Engineer: The target is the bacterial ribonuclease VapC: MGRRSAAKIARTRGFRRPHGIAPVHLDTSFLIDLQRERERRQPGPCHRFLEQHAGLPMRISSVTAMEYLEGFPDSDLPGQLPFLSAFDRVAVDFPESLQASRIRRYLRSAGELLPDADILIAACAIHQNEPLVTDNTDHFRRIPGLQLLSYKS

The starting minibinder is: DDDDDDDDDDDEEERELLYHVAKLLFLFKFAFPDQPELVRRLLGKYSEEQVKVIRRLYREVKREFRREFFGDDEEEEEEEEE

Modelled complex:
Amino acid sequence: MGRRSAAKIARTRGFRRPHGIAPVHLDTSFLIDLQRERERRQPGPCHRFLEQHAGLPMRISSVTAMEYLEGFPDSDLPGQLPFLSAFDRVAVDFPESLQASRIRRYLRSAGELLPDADILIAACAIHQNEPLVTDNTDHFRRIPGLQLLSYKS
Amino acid sequence: DDDDDDDDDDDEEERELLYHVAKLLFLFKFAFPDQPELVRRLLGKYSEEQVKVIRRLYREVKREFRREFFGDDEEEEEEEEE
């Protein structure tokens, strides 16, 4: 039973509870800000967001993990793994790549191309039909169909 | 090991919710180890029965973490029960 909780959630991906808030997708800025709260030993907006939404799946993409971890030397990586393991990790697979390709084409034709990492993160959130939690809403607002949620308001 | 009765769907949804609470508990203990009040506030939102489930799931979360990042060769060193 317990070992299968994550597998059951993955199997029912995209299925929403009738009365609950959908899972949320955290971007890199959230993880960086939460790490700063941890380093300062001073809970803040990120901690409050997590507490207020306790019980919801909190997801990050492989791209978010990559961007977060690139800020640490290899000697620090073991200390960061428990931090990342607390979140559901979403792979960038073929469906996400297809969504990202559509987003990229749209943004290029509009003259508003974003970095590929941001496009891939957004594609994961759209594919999962869940809001992207970010403090950079001006950046992500350009992407049609992306639901945005701020943790600093 | 529970049989298929009418309560299974509600129990399963609640167990999934409590599993994510256990993951958050893991995060809070890792990120803010000096601030037990944060853990008490989180757990205070739930009944005694739910907290028992959260604590059991928390042990599973720790085990999953060790397996994922340190492999199967390390036998668990479970912390003593609180």

Analyst: Every structure and binding effect discussed here is a computational prediction, not a measurement.

Engineer: The first round pairs Ala31Arg in helix 1 with Leu42Val in helix 2. Ala31 rests against target Arg38, while Leu42 grazes target Glu51 and Ala54. What happens?

Analyst: The pair is predicted to bind worse, so the start remains the reference, the best design so far, on which each round builds. Arg31 hydrogen-bonds to target Gln35, Tyr68 and Gln80, but sits near the positive Arg38, suggesting repulsion. Val42 keeps the same faint contacts, though neither change is isolated.

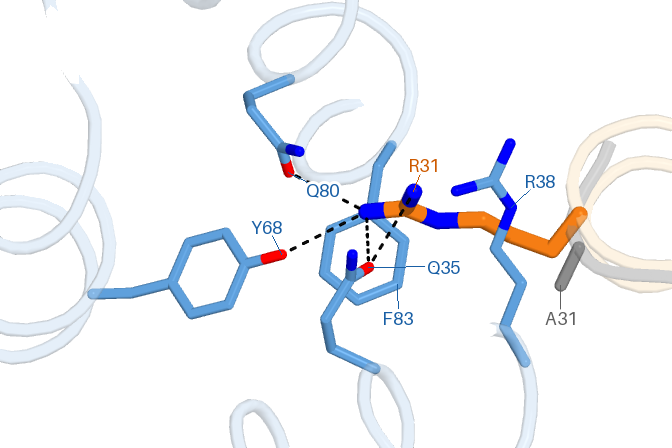
Ala31Arg near target Arg38 and Phe83, with the old side chain gray, the new one orange and target residues blue. Dashes in these pictures mark polar contacts in a single prediction; the discussion ignores those that don't recur across predictions.

Engineer: What about Gln35Leu? This binder loop glutamine hydrogen-bonds to the backbone of target Arg41 and touches Pro43.

Analyst: It performs about the same in silico and is not kept. The pose shifts, and leucine lies against target Arg41 without the hydrogen bond. New contacts nearby, including binder Phe32 with target Leu34, may compensate.

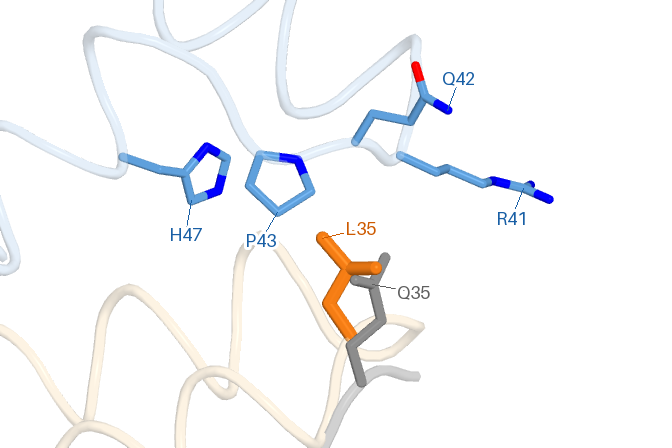
Gln35Leu beside target Arg41 and Pro43.

Engineer: And Arg67Phe, at a helix 3 position with no lasting target contact?

Analyst: Predicted binding is essentially unchanged, and the reference stands. Phenylalanine finds no stable partner either, probably explaining the indifference.

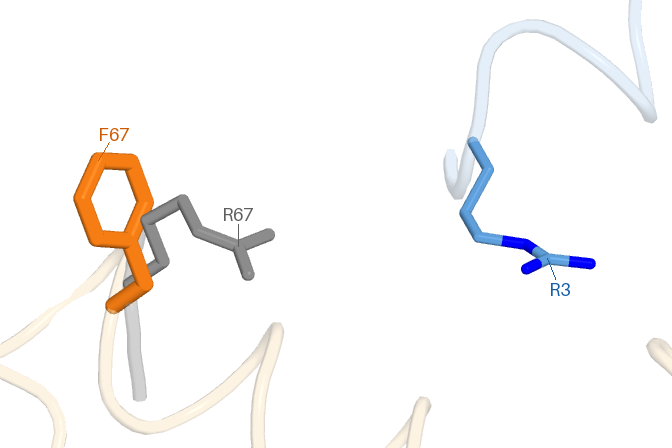
Arg67Phe with target Arg3.

Engineer: Glu60, also in helix 3, likewise lacks a steady partner. How does Glu60Asn fare?

Analyst: It is about level by the score, so Glu60 stays. The pose moves, but asparagine remains unengaged, and the charge seems dispensable.

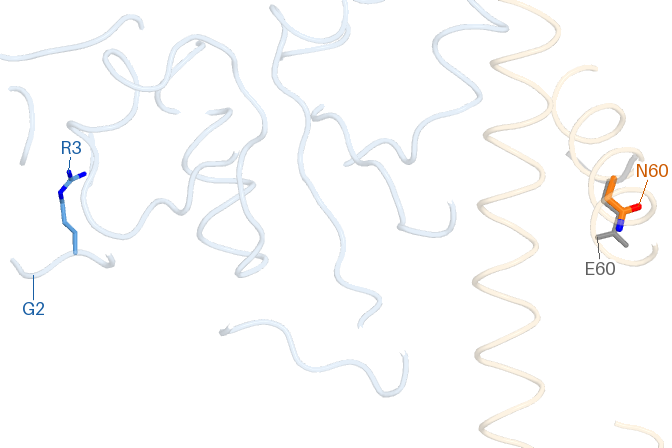
Glu60Asn with target Gly2 and Arg3.

Engineer: Next come Phe30Asn and Phe65Tyr. Phe30 in helix 1 touches target Arg38, Gly79, Pro82 and Phe83; Phe65 in helix 3 covers target Leu81, Pro82 and Ser85.

Analyst: This pair outperforms in silico and becomes the reference. Asn30 only brushes Pro82, while Tyr65 keeps an aromatic ring on the same patch. In the shifted pose, binder Ala31 gains a backbone hydrogen bond to target Arg38 and contact with Phe83, although binder Gln35 loses its hydrogen bond. The reseating may explain the gain, but neither change can be credited alone.

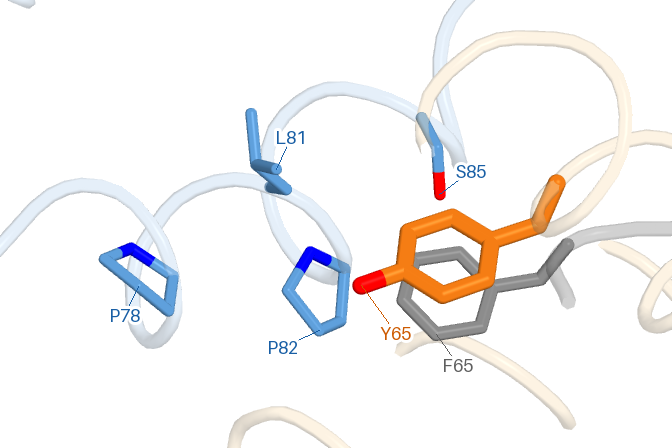
Phe65Tyr beside target Leu81, Pro82 and Ser85.

Engineer: What of Leu27Val with Tyr65Thr? Leu27 in helix 1 meets target Phe83 and Ala86, and Tyr65 covers the patch just described.

Analyst: Together they are expected to reduce affinity and are dropped. The pose shifts: Val27 meets target Phe87 instead, and Thr65 hydrogen-bonds to target Ser85 but loses Leu81. Binder Ala31 also loses its hydrogen bond. The smaller side chains probably fill this largely nonpolar surface less well.

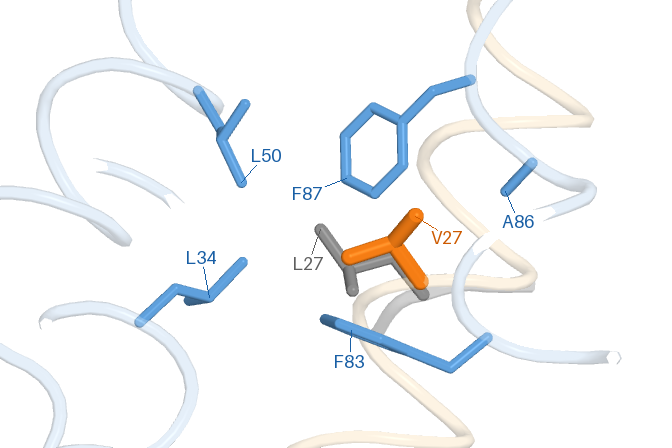
Leu27Val near target Phe83, Ala86 and Phe87, with the old binder overlaid on the new pose.

Engineer: Binder Gln35 now touches only target Arg41. What does Gln35Met do?

Analyst: It is predicted to improve binding and joins the reference. Methionine lies along target Arg41, Gln42, Pro43 and His47, and binder Phe28 regains contact with target Leu50. A long, flexible, nonpolar chain may follow this surface better than polar glutamine or branched leucine, though leucine appeared in an earlier background.

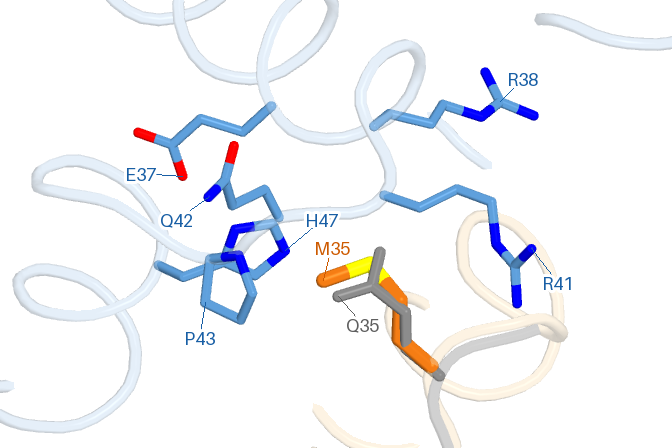
Gln35Met beside target Arg41, Gln42, Pro43 and His47.

Engineer: How about Lys23His with Leu27Gln, both in helix 1? Lys23 touches target Ala86 and forms a salt bridge with Asp88; Leu27 now contacts target Phe83, Ala86 and Phe87.

Analyst: That design is predicted to bind far worse and is discarded. Its placement is too uncertain to describe new contacts. Losing a charge pair while putting a polar amide on a hydrophobic patch is a plausible cause.

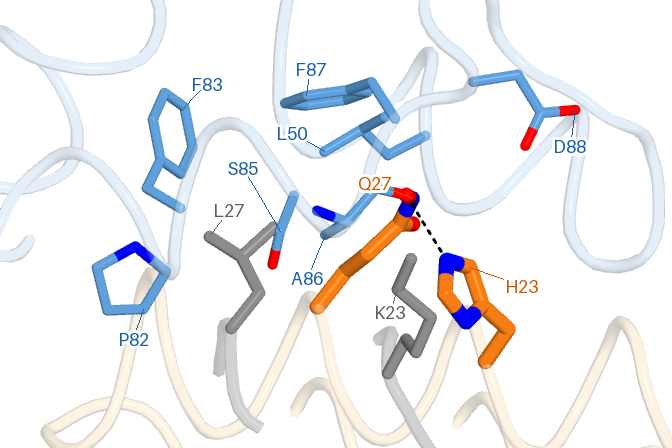
Leu27Gln and Lys23His with target Phe83, Ala86, Phe87 and Asp88.

Engineer: And Asn30His with Phe69Lys? Asn30 skims target Pro82, while Phe69 in helix 3 leans on target Leu81 and Ser85.

Analyst: They underperform by a large margin in silico, so neither is kept. His30 still only skims Pro82, and Lys69 holds no steady contact. Removing the ring from Leu81 probably hurts, though histidine may contribute.

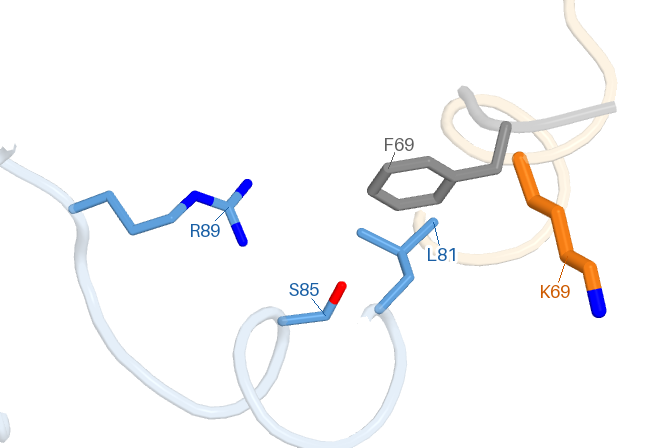
Phe69Lys with target Leu81, Ser85 and Arg89.

Engineer: What about Ala31Leu? The alanine touches target Phe83 and has that backbone hydrogen bond to Arg38.

Analyst: It is inferior by the score, and alanine stays. Leucine reaches target Leu34, Arg38 and Phe83, but the hydrogen bond disappears and binder Phe32 loses target Phe83. Along with the arginine round, this suggests that the position suits a small residue.

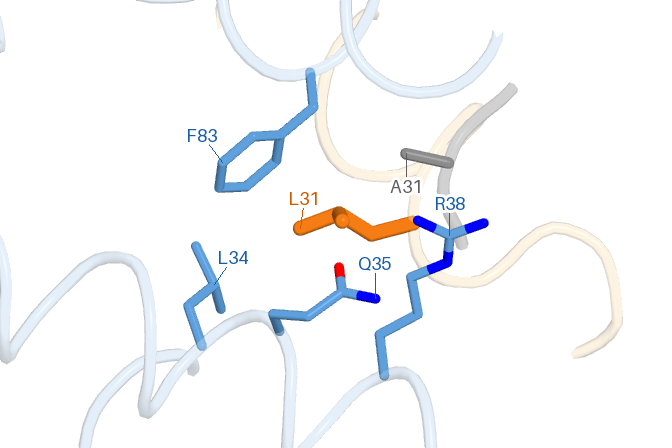
Ala31Leu among target Leu34, Arg38 and Phe83.

Engineer: Next are Leu24Ile and Glu68Pro. Leu24 in helix 1 sits against target Leu50 and Ala54; Glu68 in helix 3 forms a salt bridge with target Arg89.

Analyst: The combination is predicted to impair binding and is set aside. Ile24 retains only Ala54, and Pro68 loses the salt bridge. Proline may also distort the helix, since neighbouring Phe69 loses target Ser85. This round cannot separate the effects.

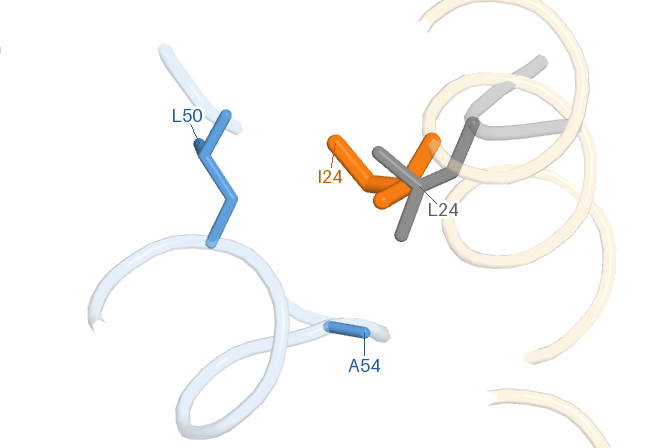
Leu24Ile beside target Leu50 and Ala54.

Engineer: What does Phe69Gln do, replacing the ring on target Leu81 and Ser85?

Analyst: It is expected to reduce affinity, so Phe69 remains. Glutamine hardly reaches Leu81, and binder Tyr65 loses that residue too. As with lysine, a polar side chain seems a poor cover for this hydrophobic spot.

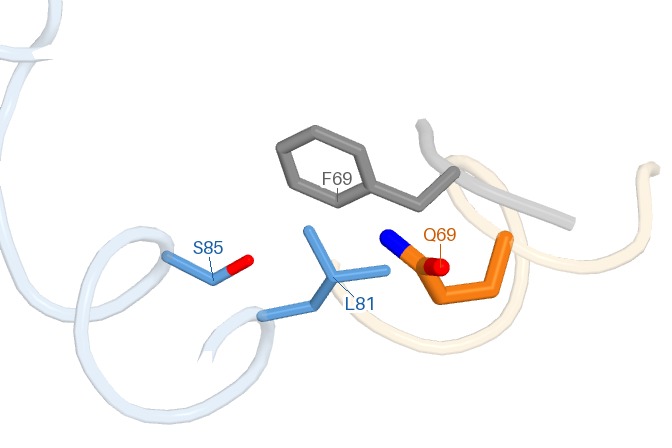
Phe69Gln near target Leu81 and Ser85, with the old binder overlaid on the new pose.

Engineer: And Phe32Ala? This binder loop residue nestles among target Leu34, Arg38, His47 and Phe83.

Analyst: It underperforms in silico, leaving the reference in place. Alanine retains only a glancing contact with Arg38; a methyl group presumably cannot fill the ring's space.

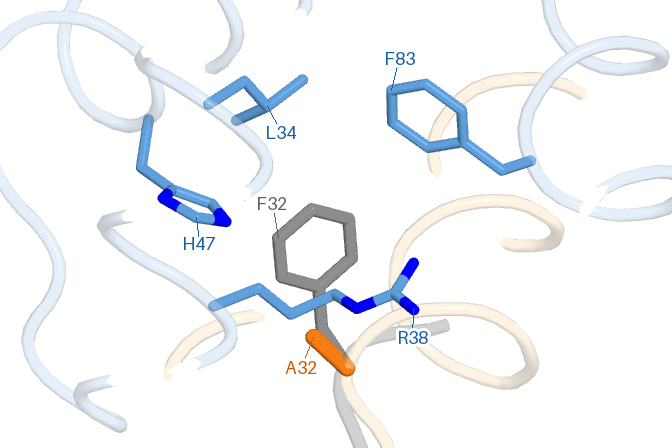
Phe32Ala among target Leu34, Arg38, His47 and Phe83.

Engineer: How does Lys23Arg fare, given the lysine's contacts with target Ala86 and Asp88?

Analyst: It is predicted to bind about equally, and lysine stays. Arginine preserves the Asp88 salt bridge and adds hydrogen bonds to the target backbone at Ser85 and Ala86. Its closeness to the target's positive Arg89 may offset those gains.

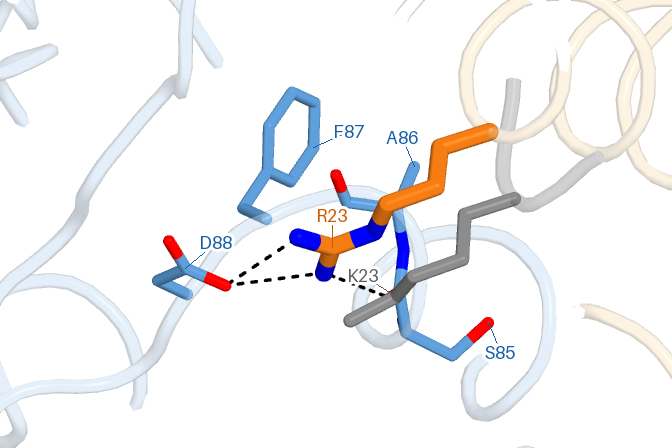
Lys23Arg beside target Ser85, Ala86 and Asp88.

Engineer: What about His20Phe with Glu68Tyr? His20 in helix 1 lies on target Gly55, Leu56 and Pro57, and Glu68 pairs with target Arg89.

Analyst: The result is far inferior by the score and is not kept. Phe20 touches the same loop residues, while Tyr68 merely grazes Arg89. The lost salt bridge probably contributes, but the contacts do not explain so large a drop.

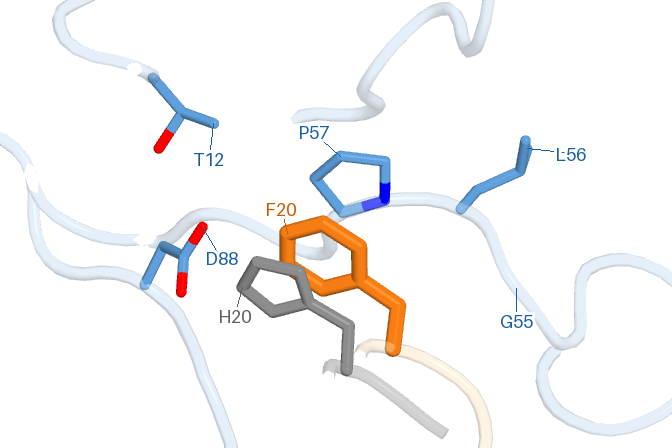
His20Phe beside target Gly55, Leu56 and Pro57.

Engineer: And Leu24Ile alone, where leucine meets target Leu50 and Ala54?

Analyst: It roughly matches the reference in silico and is not adopted. Isoleucine keeps both contacts this time, so either hydrophobic shape seems acceptable. That points to Glu68Pro, alone or in combination, as the earlier pair's liability.

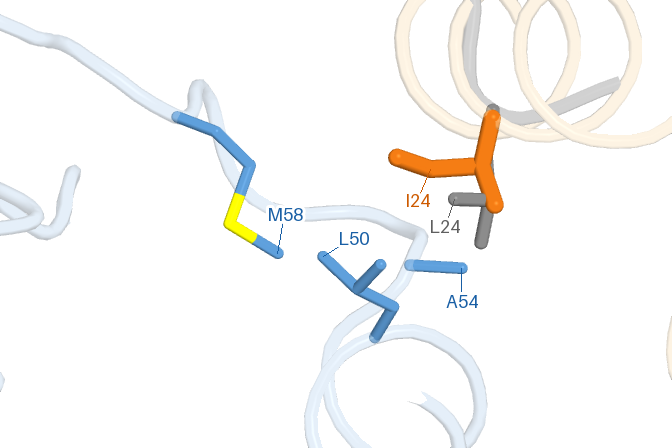
Leu24Ile with target Leu50, Ala54 and Met58.

Engineer: Binder Arg41, in helix 2, forms a salt bridge with target Glu51. What follows from Arg41Leu?

Analyst: It is predicted to impair binding, so arginine stays. Leucine scarcely reaches Glu51 and has no charge to pair with it, which likely accounts for the loss.

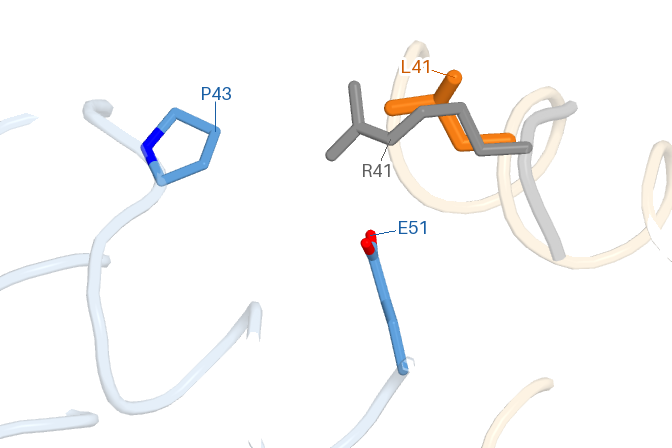
Arg41Leu near target Pro43 and Glu51.

Engineer: What about Leu17Val in helix 1, where leucine rests on target Gly55?

Analyst: Expected affinity is about the same, and the reference holds. The shorter valine nearly loses Gly55, suggesting that this contact contributes little.

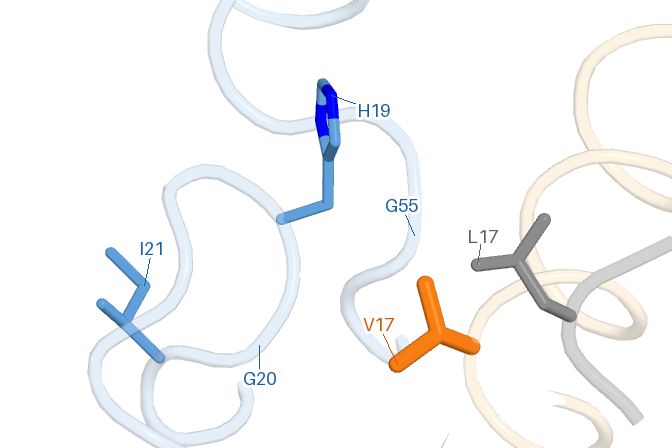
Leu17Val near target Ile21 and Gly55.

Engineer: Which design is best overall?

Analyst: The one carrying Phe30Asn, Gln35Met and Phe65Tyr, which is predicted to bind better than the start, with a confidently modelled interface: DDDDDDDDDDDEEERELLYHVAKLLFLFKNAFPDMPELVRRLLGKYSEEQVKVIRRLYREVKREYRREFFGDDEEEEEEEEE

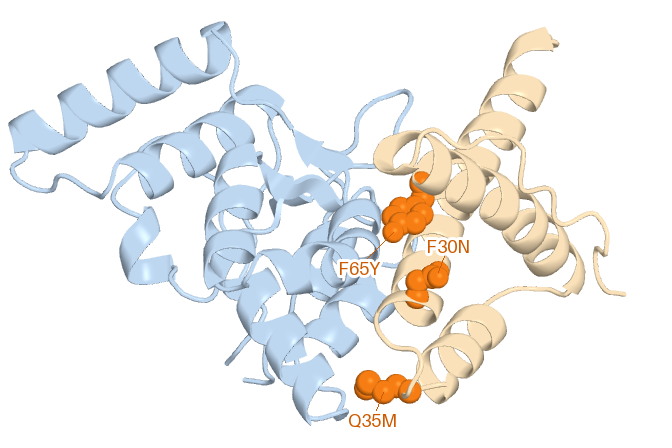
The final complex, with the target pale blue, the binder pale orange and side chains that differ from the start as orange spheres.

Engineer: What does this target want from a binder?

Analyst: The predictions favor a hydrophobic surface flanked by complementary charges. In the binder's loop, they favor aromatic Phe32 against target Leu34 and Phe83, and flexible Met35 along target Arg41 to Pro43. Helix 1 supplies small Ala31, Leu27 against target Phe83 and Phe87, and leucine or isoleucine at position 24. In helix 3, the rings of Tyr65 and Phe69 cover target Leu81.

They also favor binder Arg41 opposite target Glu51, lysine or arginine at position 23 opposite target Asp88, and binder Glu68 opposite target Arg89. The evidence for positions 27, 65 and 68 comes only from paired changes.

The predictions disfavor bulk at binder position 31, shrinking Phe32, polar replacements for Phe69 and probably Leu27, and giving up those salt bridges.